Side-chain chemistry of a minibinder against an Immunity protein 45 domain-containing protein

This site asks a binder to cover aromatic side chains while also accommodating charges of both signs and exposed backbone groups, mostly on loops. The target is an Immunity protein 45 domain-containing protein from Rhizobiaceae, possibly a single domain of it, and the binder is a helical miniprotein of 74 residues.

Target sequence: MQKLIELNFEAIARGAIFRVRGQYPYENVVDFMVVETSVSERPLGIMVATGYSAGHTFVRPPPEAILTGTKMLSTAWLKENWAEWIYPACPVGEVFFLEHYPAPEL

Starting binder: NEDEELAEAVEQHVKIMLNELAGIKDPEAAIEMFLESVEFLTHLGGDDPQDQKIVAEYIEKMLKGFLEIRKALQ

The predicted pose of the binder on its target:
Amino acid sequence: MQKLIELNFEAIARGAIFRVRGQYPYENVVDFMVVETSVSERPLGIMVATGYSAGHTFVRPPPEAILTGTKMLSTAWLKENWAEWIYPACPVGEVFFLEHYPAPEL
Amino acid sequence: NEDEELAEAVEQHVKIMLNELAGIKDPEAAIEMFLESVEFLTHLGGDDPQDQKIVAEYIEKMLKGFLEIRKALQ
């Protein structure tokens, strides 16, 4: 599983997952997902994807977070602003990344 | 302890939310985001009275910060 800080591509699309160690009140492992929002000034948000709080969009990054000319988050912005904007309880160097949630076989 | 962990998590959310709200010009969108944040924080408080008290105190701080932001944008 790849770390966010190891990514060599410049943009992160809707549906991507950040997997982190959670602190109370989150579970020990929690996934955050990049989603679209209904707020036109903030086209993307980050939603809790697992556990008791699943379904809540807890942050809508500022326009500077959007890679110019795209509907995707700037990887560079996320690396530099993780603590200020996303989840400082997990250091940015400990954040795991999935491009998409892999559907398990049934 | 869990009380200190909850207070820290809620405080962090309030800081992040106020950063967001400072950049929102549309008052209807700002109010909607604020109310969603209140609902989220209330959810984090669960059904424990002490946790609910902690959350309520931080919701009040968030409201005061929100009102100051809206005044500054006028």

Nothing here is measured at the bench: the structures are predicted, and every effect is judged from the computed interface.

The first mutant is I24→N, in the binder loop after helix 1, where isoleucine rests against target E41 and R42. The mutation weakens predicted affinity. Asparagine only grazes R42, and binder K25 and D26 lose their backbone hydrogen bonds to E41, which suggests that the loop sits differently.

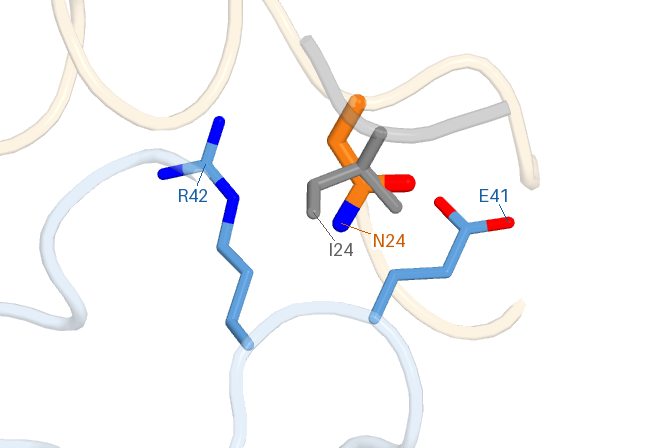
Binder I24→N near target E41 and R42, with the old side chain gray, the new one orange and target residues blue. Here and below, any dashes link polar atoms that lie close in one sampled model; the text counts only contacts that most of the models share.

M33→R/E36→R changes binder helix 2, where M33 touches target V39 and R60, and E36 forms a salt bridge with R60. The pair is expected to lower affinity sharply. No reliable bound arrangement emerges. Placing positive charges beside R60 while removing its acidic partner is a plausible cause.

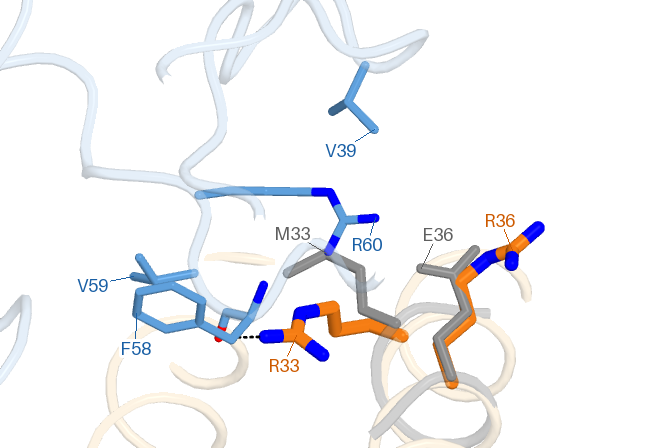
Binder M33→R/E36→R near target V39, F58, V59 and R60.

I16→Y/H43→R alters both main helices: binder I16 lies against target V59 and W85, while H43 touches target Y52 and S53 and hydrogen-bonds to the Y52 backbone. The result is a much weaker binder in the prediction. Tyrosine reaches further, bonding to the backbone of target W85 and I86, while arginine keeps the Y52 bond but loses the packing. Crowding or that lost packing could be responsible, and the two mutations cannot be separated here.

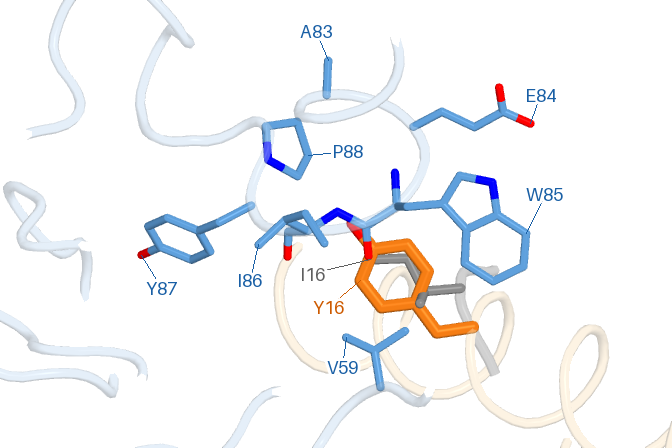
Binder I16→Y among target V59, E84, W85 and I86.

E2→R reverses a charge at the start of binder helix 1, where glutamate leans on target Y24. Predicted affinity improves greatly. Arginine keeps that contact and adds a hydrogen bond to Y24, and binder L44 gains contact with target Y26. A long hydrogen-bond donor probably suits both the ring and the polar character of tyrosine. This becomes the best design so far, and R2 is carried forward.

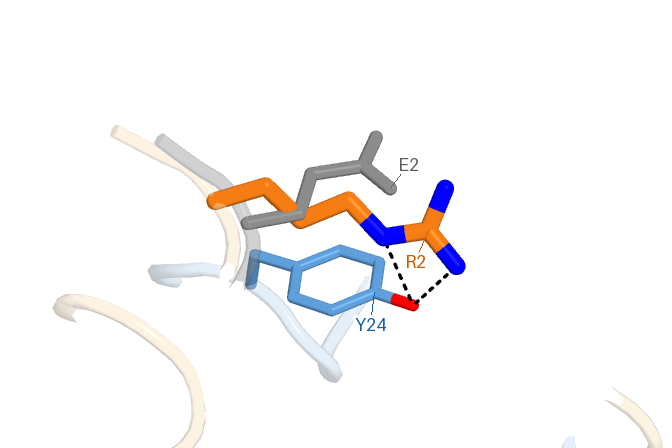
Binder E2→R beside target Y24.

In G23→R/M33→Q, the binder glycine ending helix 1 scarcely reaches target E41 and R42, and the methionine contacts target V39 and R60. The pair is expected to reduce affinity greatly. The new arginine meets target P62 and W85 and pairs with E64, and the glutamine hydrogen-bonds to R60. Binder I24 and K25 lose contacts, however, so the new salt bridge may come at the price of a distorted loop.

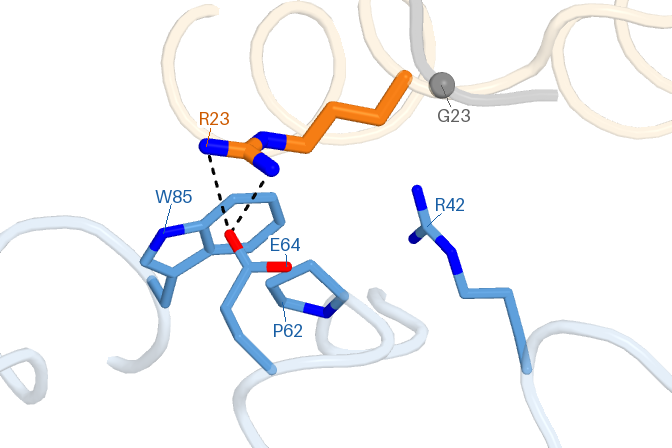
Binder G23→R with target R42, P62, E64 and W85.

M33→R alone replaces the same binder methionine over target V39 and R60. It leaves an about equally good binder in the model. Arginine lies against R60 despite their like charges, perhaps compensated by a hydrogen bond to the backbone of target T57. This points to E36→R, alone or in combination, as the likely problem in the earlier pair. M33 stays for now.

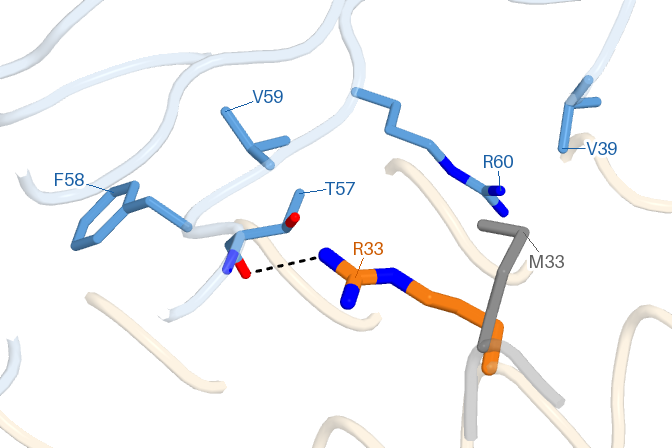
Binder M33→R near target V39, T57 and R60.

H43→M removes the binder's helix 2 histidine, which in the best design so far touches target Y52, S53 and H56 and bonds to the Y52 backbone. Computed affinity weakens substantially. Methionine still meets Y52 and S53 but loses the hydrogen bond and H56, suggesting that a polar ring fits better than a flexible hydrophobic chain.

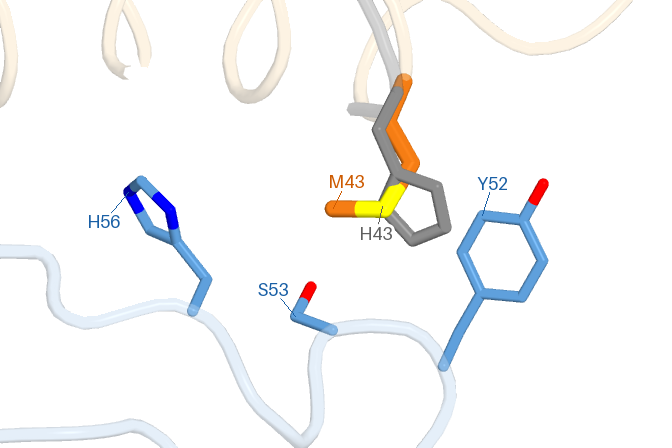
Binder H43→M beside target Y52, S53 and H56.

I24→A shortens the binder loop residue lying on target E41 and R42. It is expected to lower affinity steeply. Alanine hardly reaches either, and more distant contacts with target Y24 and Y26 disappear. Together with the asparagine result, this suggests that hydrophobic bulk here helps position the binder.

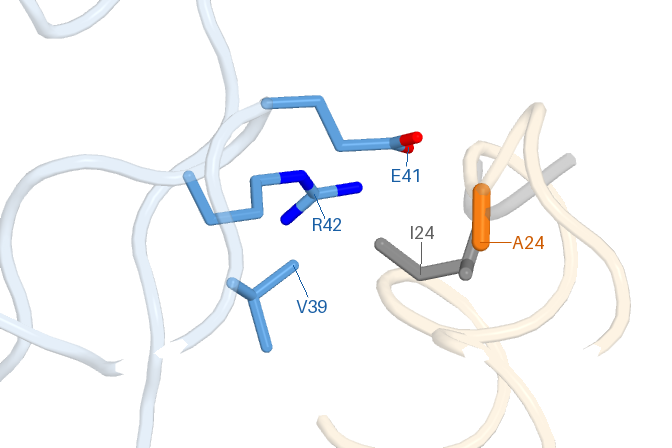
Binder I24→A near target V39, E41 and R42.

E20→V changes a binder helix 1 glutamate that touches target V59 and R60, bonds to the R60 backbone, and bonds through its own backbone to target R42. The mutant is modelled as a far weaker binder. Valine retains only packing against R60, probably because it has neither the reach nor the hydrogen-bonding carboxylate of glutamate.

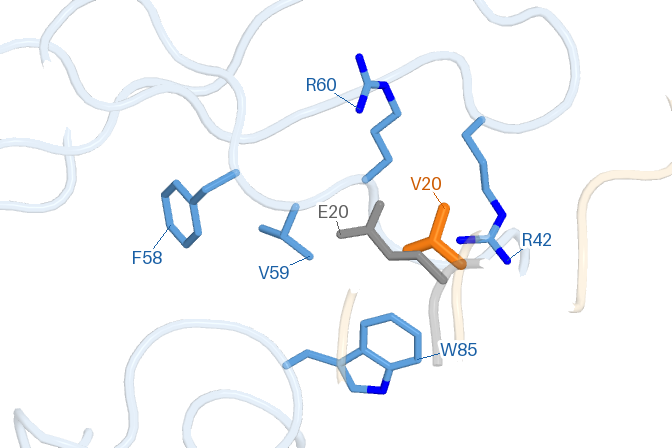
Binder E20→V with target R42, V59 and R60.

N19→D/E32→Q adds a negative charge on binder helix 1, where N19 touches target W85, and removes one on helix 2, where E32 just brushes target S38. Predicted affinity stays about the same. Aspartate keeps the W85 contact and glutamine bonds to S38, while some contacts with target E41 and R42 go. Gains and losses may cancel, and neither mutation is kept.

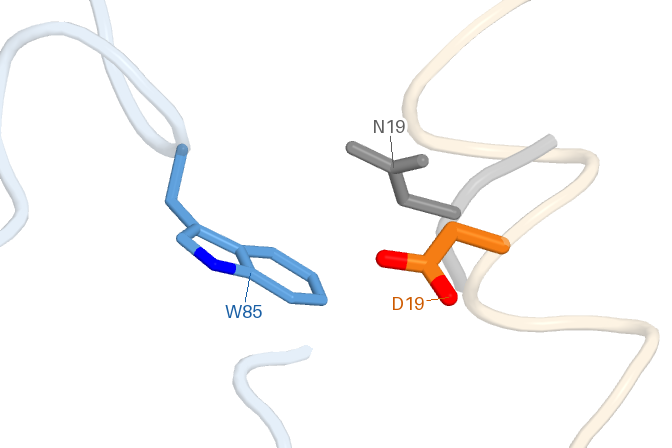
Binder N19→D beside target W85.

R2→M replaces the binder arginine that lies against target Y24 and hydrogen-bonds to it. A large drop in affinity is expected. Methionine preserves the packing without the bond, and binder F40 and L44 lose target Y26. A long side chain alone therefore seems insufficient here.

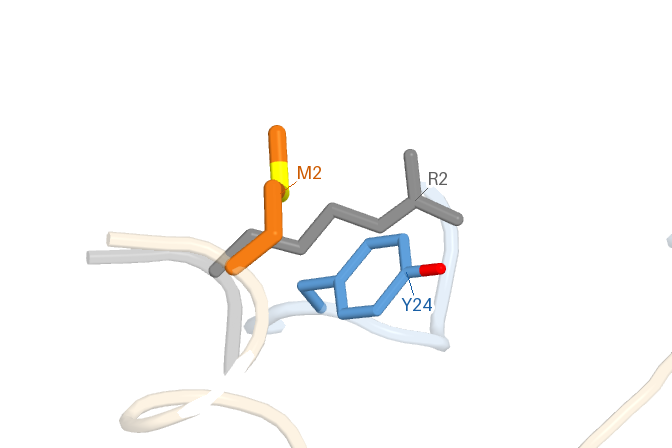
Binder R2→M beside target Y24.

E20→I returns to the binder glutamate that engages target R42, V59 and R60. It leaves a much weaker predicted binder. The complex is too uncertain to read contacts from, but the result agrees with valine: a branched hydrophobic residue appears unable to replace the polar interactions.

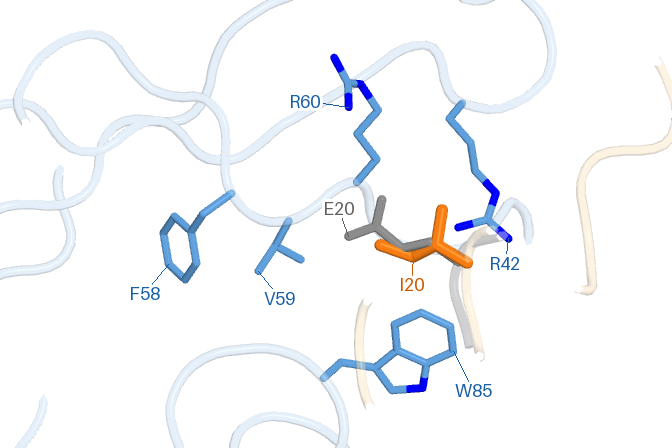
Binder E20→I near target R42, V59 and R60.

L44→V trims a binder helix 2 leucine that covers target P25 and Y26. Modelled affinity falls sharply. Valine reaches only P25, and binder F40 loses target Y26 and F58. The extra length of leucine probably holds this hydrophobic cluster together.

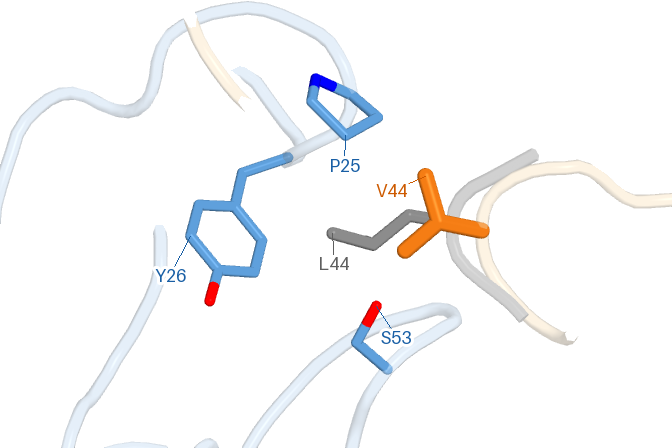
Binder L44→V with target P25, Y26 and S53.

L6→E/E20→R changes both ends of binder helix 1, where L6 rests on target Y24 and P25, and E20 engages target R42, V59 and R60. The pair is expected to lower affinity greatly. The model cannot place this mutant with confidence. Burying an acid and bringing arginine toward target arginines could each be costly, though neither is tested alone.

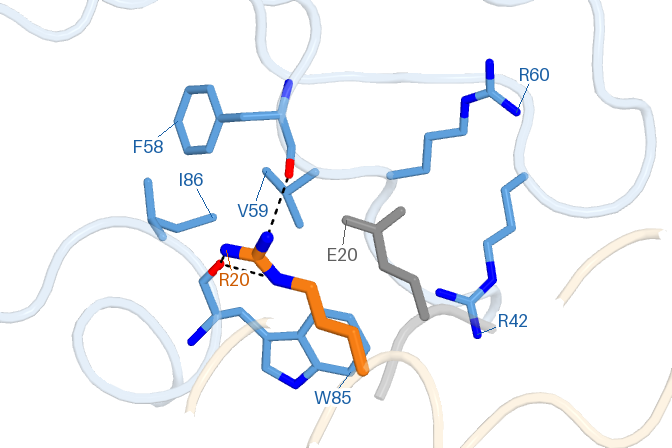
Binder E20→R near target R42, V59, R60 and W85.

A9→K lengthens a binder helix 1 alanine that only skims target Y24 and P25. The prediction is a far weaker binder. Lysine extends to target Q23 and A89, while binder E5 loses target Y24 and binder F40 loses target Y26. The long, charged chain may disturb the fit around it.

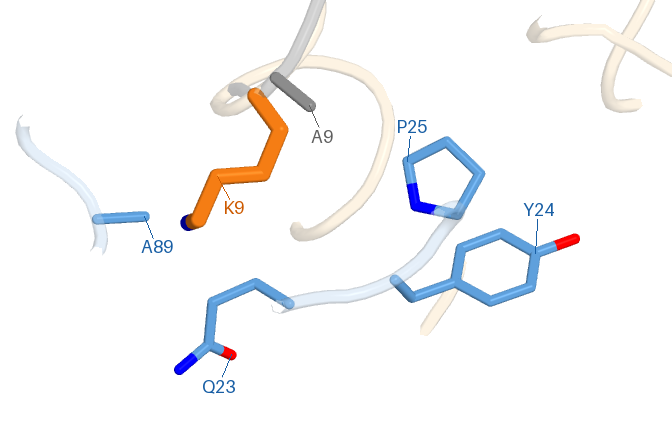
Binder A9→K among target Q23, Y24, P25 and A89.

N19→K/M33→V replaces the binder asparagine on target W85 and the methionine on target V39 and R60. Predicted affinity improves. Lysine keeps W85 and forms a salt bridge with target E84, while valine stays against R60. The charge pair is an attractive explanation, but neither mutation is isolated. Binder I24 loses its packing here, so those contacts alone do not explain its earlier sensitivity. Both mutations join R2 in the best design so far.

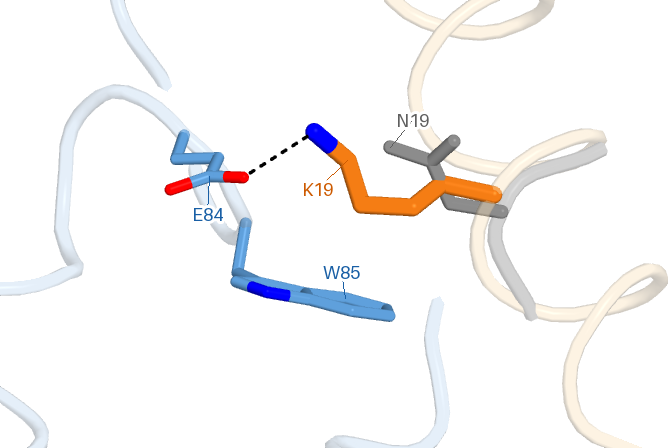
Binder N19→K beside target E84 and W85.

A9→T revisits the binder alanine at the edge of target Y24 and P25. It is expected to raise affinity. Threonine hydrogen-bonds to target Q23 and the Y24 backbone and nestles against P25 and Y26, and binder E5 also gains bonds to this loop. Unlike lysine, a compact side chain with a hydroxyl seems to fill the gap without displacing its neighbours. T9 is carried forward.

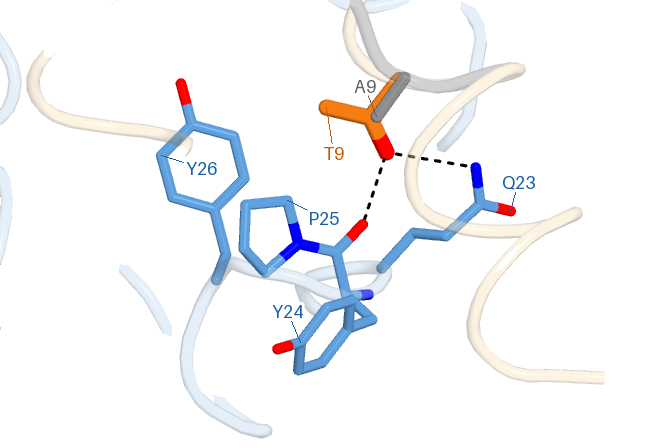
Binder A9→T with target Q23, Y24, P25 and Y26.

E5→N shortens a binder helix 1 glutamate that touches target Q23 and Y24, bonding to the Y24 backbone and, through its own backbone, to Q23. Computed affinity is essentially unchanged. Asparagine keeps the Q23 interactions and loses Y24, which other binder residues may hold well enough. E5 stays.

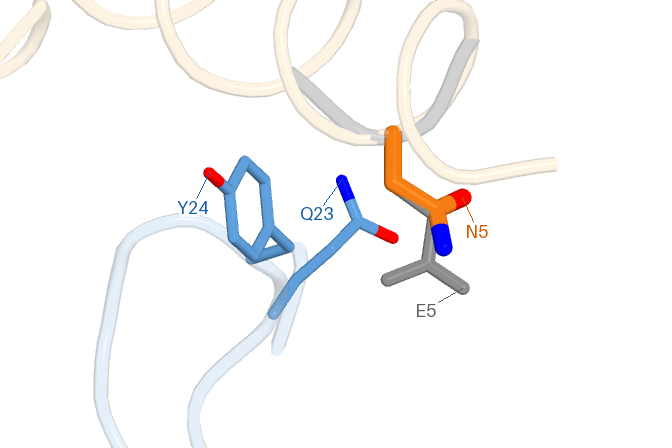
Binder E5→N beside target Q23 and Y24.

The best design overall carries E2→R/A9→T/N19→K/M33→V. Its interface is modelled with confidence, and it is predicted to bind far better than the start.

Final binder: NRDEELAETVEQHVKIMLKELAGIKDPEAAIEVFLESVEFLTHLGGDDPQDQKIVAEYIEKMLKGFLEIRKALQ

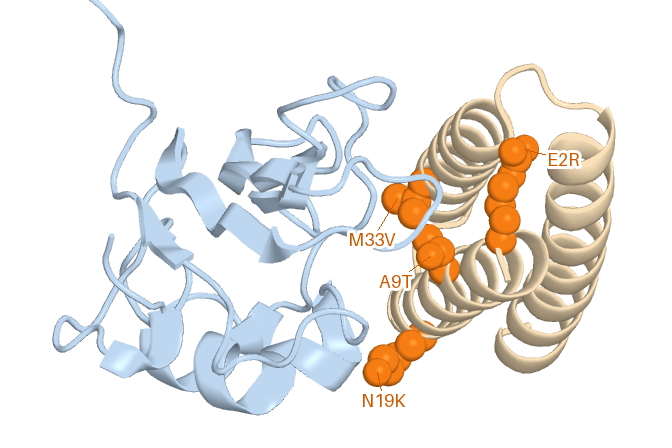
The whole final complex, with the target pale blue, the binder pale orange and side chains that differ from the start as orange spheres.

Along the target loop from Q23 to Y26, the predictions favor hydrogen bonding combined with close packing: arginine at binder position 2, threonine at 9 and leucine at 44, with L6 alongside. Around target R60 they favor glutamate at binder position 20 and probably at 36, whereas position 33 is more tolerant. Lysine at binder position 19, facing target E84, is favored in combination with valine at 33. The best design also retains I16 against target V59 and W85, F40 against target F58, H43 beside target H56, and I24 in its own loop.

The predictions argue against branched hydrophobic residues at binder position 20, methionine at 2 or 43, lysine at 9, smaller side chains at 24 or 44, and arginines at both 33 and 36. New contacts tend to be favored when they suit the local chemistry and fit the space available, and an added hydrogen bond or salt bridge does not by itself ensure a better predicted binder.